Side-chain replacements in a minibinder against a bacterial nucleotidyltransferase domain protein

The surface this binder covers is a stretch of helices and a short connecting loop, with hydrophobic side chains set among charged and polar ones. It belongs to a bacterial polymerase beta nucleotidyltransferase domain-containing protein.

Target sequence: MIDIINRTLADFPEVRFCTLFGSAAQGRLTAHSDIDIAVAAQRKLTPEYKVRLSHTLSSALKREVDLVDLQEVSGLILEQALCKAVIVKNDDHELYARLLKRLWYNQSDMMPYVKQILEQRSSNWLQ

The starting minibinder has three helices and 63 residues: MLERLRRAKRRFVEKVDDPEVLHRKLMKILRYFELIERYGAEGNEEEERAIEELIEEFEEAAQ

In silico complex, binder last:
Amino acid sequence: MIDIINRTLADFPEVRFCTLFGSAAQGRLTAHSDIDIAVAAQRKLTPEYKVRLSHTLSSALKREVDLVDLQEVSGLILEQALCKAVIVKNDDHELYARLLKRLWYNQSDMMPYVKQILEQRSSNWLQ
Amino acid sequence: MLERLRRAKRRFVEKVDDPEVLHRKLMKILRYFELIERYGAEGNEEEERAIEELIEEFEEAAQ
């Protein structure tokens, strides 16, 4: 699977980073499961580029592909595609670091919820 | 503590560019936030100790 994806990506050189996530990454892929693939280039992929890449991957893998552009997503999807995933291609160390940093900053948006919980704990133990 | 953690996280991210280090520390933060949400307002001593250790790690890495 990984070899097929990388051979396909040779025709799509703007894609510098690729992960496999979801059921395929967890070894739970069934005959009817779609393959979740995440990709990144320096910039967002155009819709036309994404359609062409998705169709080419689906044809090569003989399965439906759910393609995600890492430049377009945040939150849980970004977390799953970067942290709960198998790296298929990593040709750009700086791009990968930038994606991880963006996820770090997204986690800061969740800090108000964690802050509320921790403040409640402080109230429970007033001194 | 929460403001200290927020500052330490920001300083760490500004200084560190190695994605393997970023990934490892990110997984640790996500784990701790999951524990905080699980135990809610009551918390526990093990969780609080882990958060303090995490803050110290980020402060050290930012030096």

All structures and effects described here come from a structural model and, though plausible, have not been verified by experiment.

The first mutant combines L5M in helix 1, D17K in the following loop, I36M in helix 2 and E47A in helix 3. The starting design has no reliable placement on the target, so its contacts are unknown. Predicted binding is reduced, and the start is retained. The mutant cannot be placed reliably either, leaving the cause open.

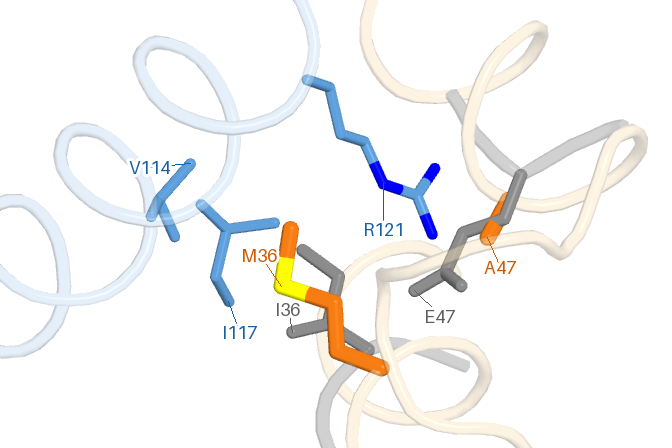
I36M and E47A near target V114, I117 and R121, with the old binder laid onto the new pose, old side chains gray, new ones orange and target residues blue. These views use one predicted model apiece and draw its polar contacts as dashes; some don't hold up in repeat predictions, and the text doesn't count them.

F58L exchanges a helix 3 phenylalanine, whose contacts are likewise unknown, for a smaller aliphatic residue. The replacement is computed to be highly favorable and is kept. The binder now takes a well-defined position, with L58 just grazing target W104. So slight a contact hardly explains the gain; leucine may instead let the binder's helices fit together better.

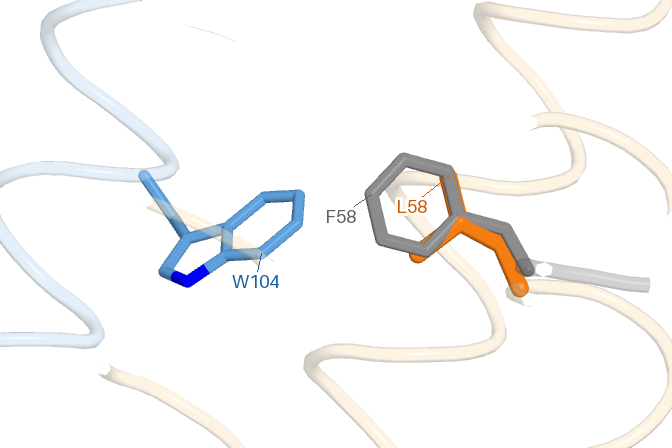
F58L beside target W104.

In helix 2, I29Y replaces an isoleucine that rests on target W104. It is expected to enhance affinity greatly and joins F58L in the best design so far. Y29 keeps W104 and also reaches target Q107, although contacts with target C83 and W125 disappear elsewhere. A broad ring with a polar tip probably suits a site shared by tryptophan and glutamine.

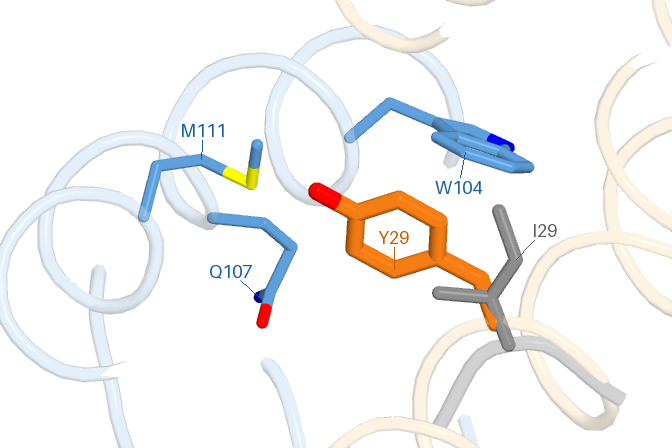
I29Y with target W104, Q107 and M111.

The next mutant carries R7E, R24E, F33K and E47V, spread over all three helices. R7 and R24 have no lasting target contact, F33 lies against target M111 and V114, and E47 forms a salt bridge with target R121. Predicted binding is essentially unchanged, and the set is dropped. In a shifted pose, K33 hydrogen-bonds to target S108 and meets M110, while V47 touches target I117. These contacts may offset those lost at R121.

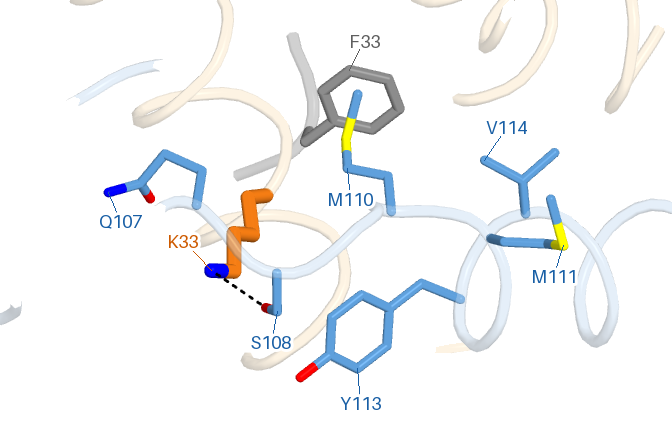
F33K among target Q107, S108, M110, M111, Y113 and V114.

F33K alone removes the same helix 2 ring from target M111 and V114. The predicted effect is neutral, so phenylalanine stays. The binder shifts again: K33 hydrogen-bonds to target Q107 and joins Y29 and Y32 against target M110, while the bonds from G40 and E47 to target R121 break. This looks like an even trade between two ways of sitting on the surface.

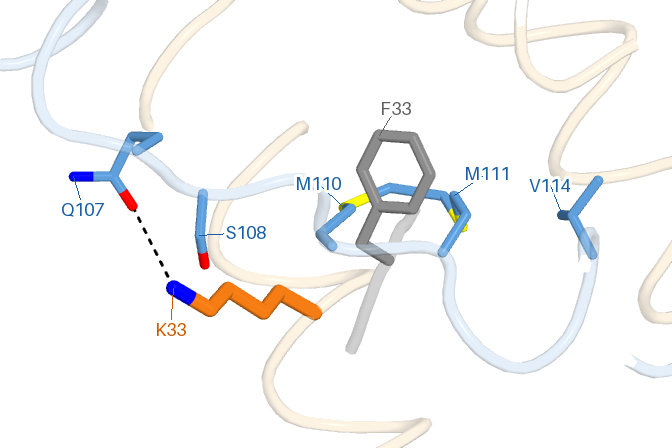
F33K with target Q107, S108, M110, M111 and V114.

Y39V shrinks a helix 2 residue that only brushes target R121. Expected affinity stays about the same, and the replacement is not kept. Valine brushes R121 too, and binder A41 picks up target Q120. The ring seems to contribute little here.

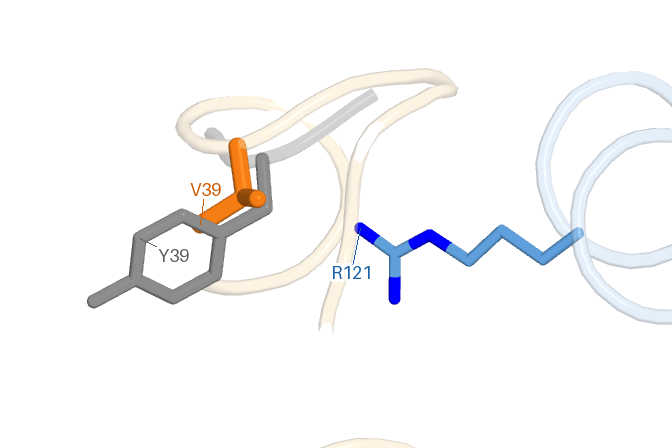
Y39V beside target R121.

In the loop after helix 2, E42S removes the charge from a residue with no persistent target partner. It is computed to be neutral and is set aside. A41 again meets target Q120, but serine finds no partner, as would suit a position facing solvent.

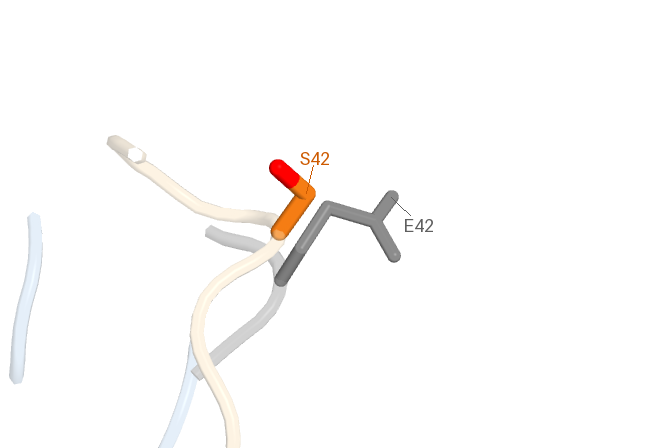
E42S, with no target residue near enough to draw.

M27L alters a helix 2 methionine that leans on target C83. Predicted binding is little changed, so M27 remains. Leucine makes the same contact, suggesting that a similarly sized hydrophobic side chain serves equally well.

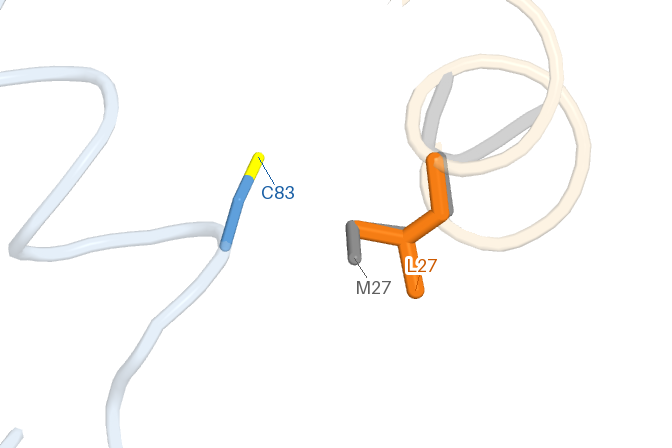
M27L beside target C83.

V13S puts a small polar residue in helix 1, where valine nestles against target K101, W104 and Y105 and makes a backbone hydrogen bond to K101. The predicted effect is strongly negative, and V13 is retained. Serine preserves that bond and the Y105 contact but no longer packs against K101 or W104. A backbone hydrogen bond to W104 also passes from binder L22 to K9. Contacts gained elsewhere apparently cannot make up for valine's nonpolar packing.

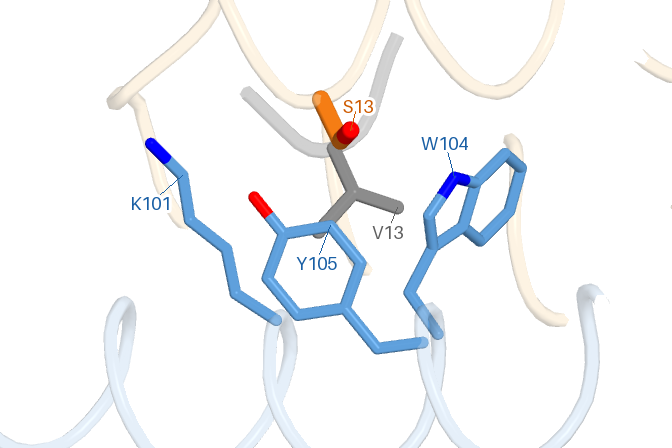
V13S with target K101, W104 and Y105.

Another mutant joins L22F and K25M in helix 2 with E47D and E48T in helix 3. L22 sits against target A97, L100 and K101, with a backbone hydrogen bond to W104. K25 lies on target W104, E47 pairs with target R121, and E48 touches target W125. Together the replacements are expected to reduce affinity sharply, and they are discarded. No dependable pose remains. Crowding by the larger F22 is plausible, but its effect is not isolated.

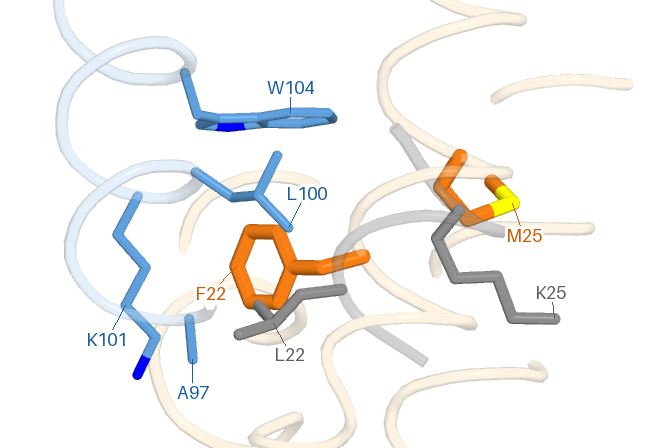
L22F and K25M with target A97, L100, K101 and W104.

F12N swaps a helix 1 ring that contacts target W104 for a small amide. This is computed to be highly unfavorable, so F12 stays. The model can no longer place the binder with confidence. Phenylalanine probably helps enclose W104 and may also support the binder's own core.

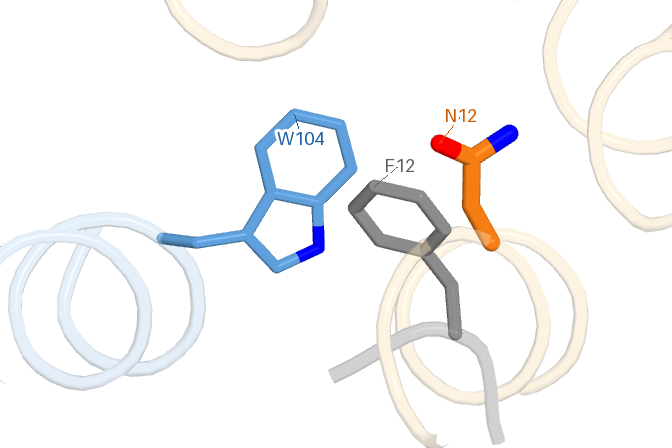
F12N beside target W104.

E42K reverses the charge of the loop glutamate that lacks a steady target contact. Computed binding hardly moves, and the mutant is not adopted. K42 skims target R121, and A41 touches target Q120. With glutamate, serine and lysine faring alike, charge appears unimportant here.

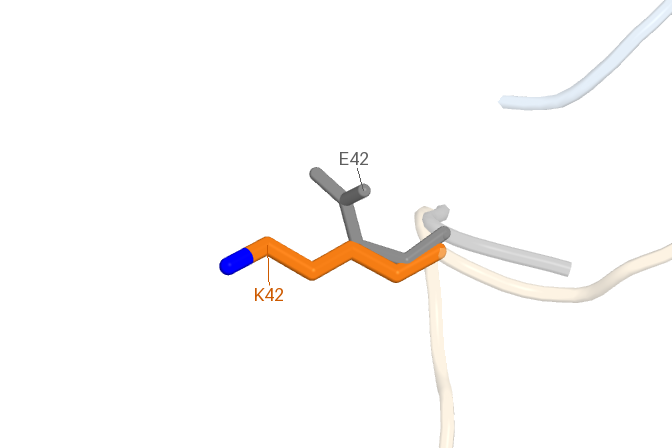
E42K, shown without target residues.

Y32V, F33K and E37Y in helix 2 come together with E47V in helix 3. Beforehand, Y32 has no stable contact, F33 covers target M111 and V114, E37 grazes target Y113 and I117, and E47 pairs with target R121. Predicted binding is improved, and all four enter the best design so far. The pose shifts, with K33 hydrogen-bonding to target Q107 and lying along M110 and Y113. Y37 rests on target I117, V32 lightly touches target M110, and V47 has no steady partner. Binder L5 and Y29 also gain M110. Since F33K and E47V appeared earlier without benefit, the added packing of Y37 is a candidate explanation, but only the combination can be credited.

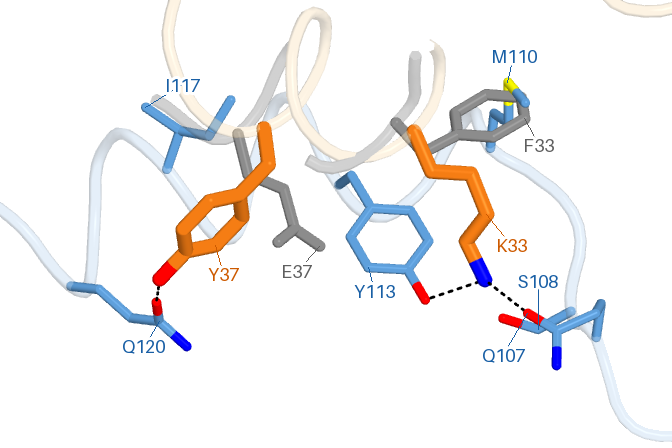
F33K and E37Y near target Q107, M110, Y113 and I117, with the old binder laid onto the new pose.

R38Q changes a helix 2 arginine linked to target R121 by a backbone hydrogen bond. The predicted effect is negligible, and R38 is kept. Glutamine makes no lasting contact, which suggests that this bond is dispensable.

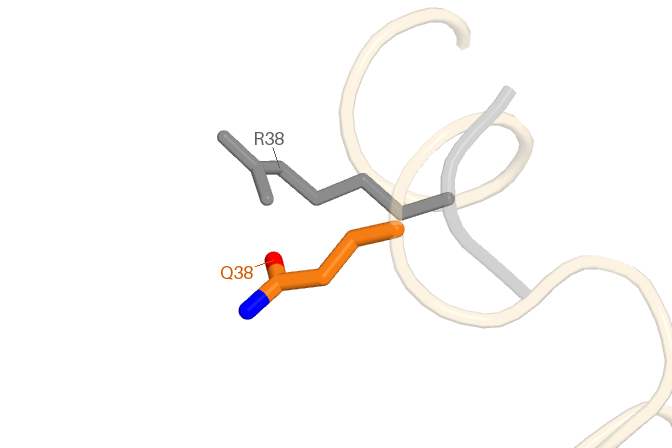
R38Q, with the old binder laid onto the new pose and no target residue in range.

V13I in helix 1 is combined with P19V, M27V and K33Y in helix 2. On the target, V13 contacts K101, W104 and Y105; P19 contacts H93, Y96 and A97; M27 meets C83; and K33 engages Q107, M110 and Y113. Predicted binding is greatly reduced, and none is carried forward. I13 keeps valine's partners, V19 trades target H93 for L100, V27 nearly loses target C83, and Y33 hydrogen-bonds to target D109 instead of Q107. Adding beta-branched valines may strain helix 2, though the cause cannot be assigned to one replacement.

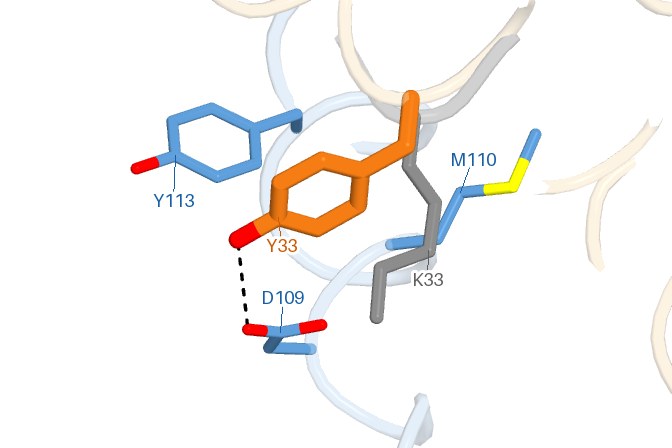
K33Y near target D109, M110 and Y113, with the old binder laid onto the new pose.

M27P places proline within helix 2, where methionine touches target C83. It is expected to reduce affinity, so methionine is retained. P27 loses C83, and although L58 gains packing on target W104, contacts from L5 and Y29 to target M110 and from K9 to target Q107 vanish. Proline cannot donate a backbone hydrogen bond and likely distorts the helix, which the tolerated leucine would not.

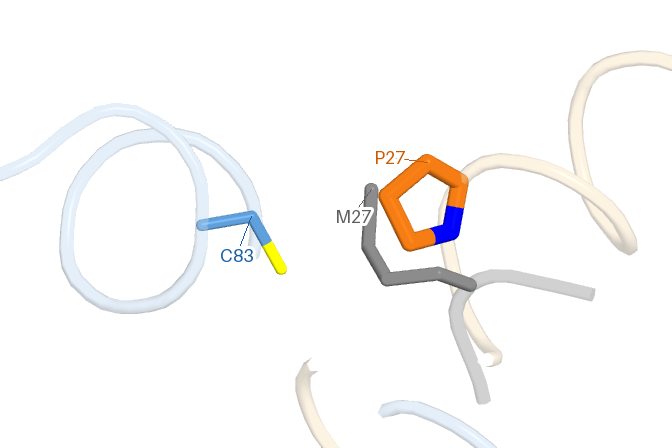
M27P beside target C83.

M27E, L30E, K33L and Y37E all fall in helix 2. M27 touches target C83, L30 target E79 and Q107, K33 target Q107, M110 and Y113, and Y37 target I117. The set is computed to be very unfavorable and is dropped. E27 scarcely reaches C83, while E30 hydrogen-bonds to Q107 but sits close to the negatively charged E79. L33 lies on target M110 and M111, and E37 on target V114 and L118. Charge repulsion and lost hydrophobic cover are likely contributors, though neither is tested alone.

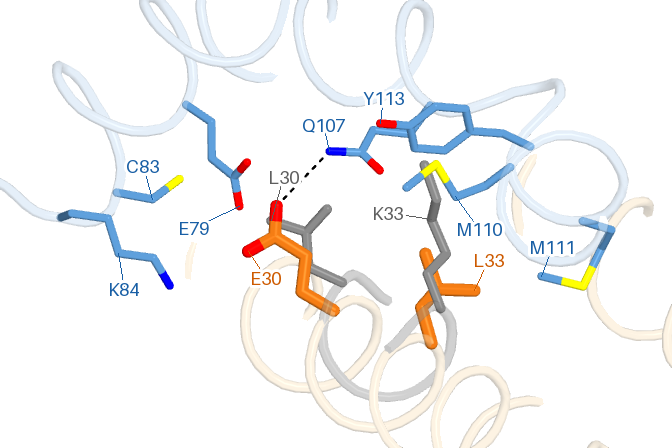
K33L and L30E with target E79, C83, Q107, M110 and M111.

A further mutant carries L2R in helix 1, P19Y and H23L in helix 2, and G40Y in the next loop. L2 rests on target M111, P19 on target H93, Y96 and A97, and H23 on target L100, while G40 grazes target I117. The predicted effect is large and negative, and the best design so far stands. The mutant has no trustworthy pose, so contacts cannot explain the result, although bulky tyrosines may fit poorly in place of proline and glycine.

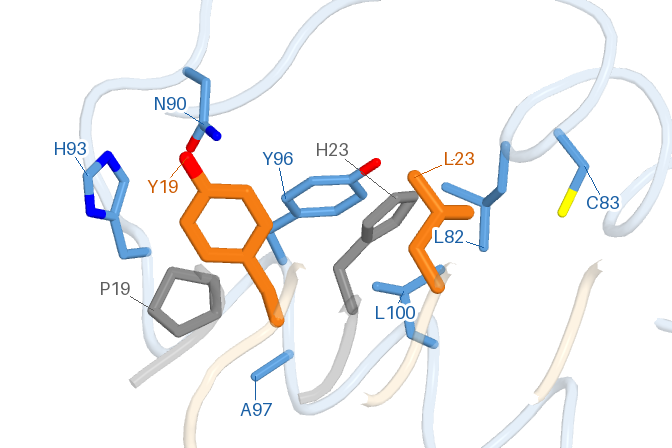
P19Y and H23L with target L82, C83, H93, Y96, A97 and L100.

The best design overall carries I29Y, Y32V, F33K, E37Y, E47V and F58L, has a confidently modelled interface, and is predicted to bind far better than the start: MLERLRRAKRRFVEKVDDPEVLHRKLMKYLRVKELIYRYGAEGNEEVERAIEELIEELEEAAQ

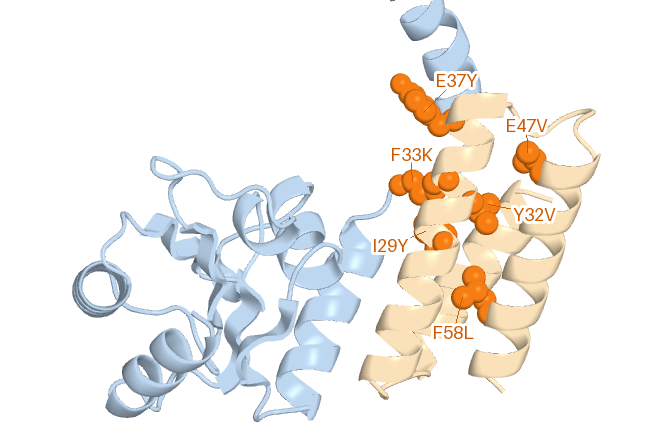
The final complex, with the target pale blue, the binder pale orange and side chains that differ from the start as orange spheres.

The predictions favor a binder that surrounds target W104 with close, largely nonpolar packing. Single replacements support an aromatic ring at binder position 12, valine over serine at 13, tyrosine at 29 and leucine over phenylalanine at 58. Binder K9, K25 and L26 complete this enclosure. Nearby, binder P19, L22 and H23 cover the target helix from H93 to K101, and methionine or leucine at 27 suits target C83.

With less direct support, the predictions favor leucine at binder position 30 beside target E79, lysine at 33 reaching target Q107 and M110, and tyrosine at 37 on target I117. Salt bridges from binder R6 to target D109 and from binder D17 to target K101 add to the modelled interface, while positions 38, 39 and 42 tolerate the changes tried. The predictions argue against small polar residues at 12 or 13 and proline at 27 and, from combined mutants only, against bulky rings at 19 or 22 and a negative charge facing target E79.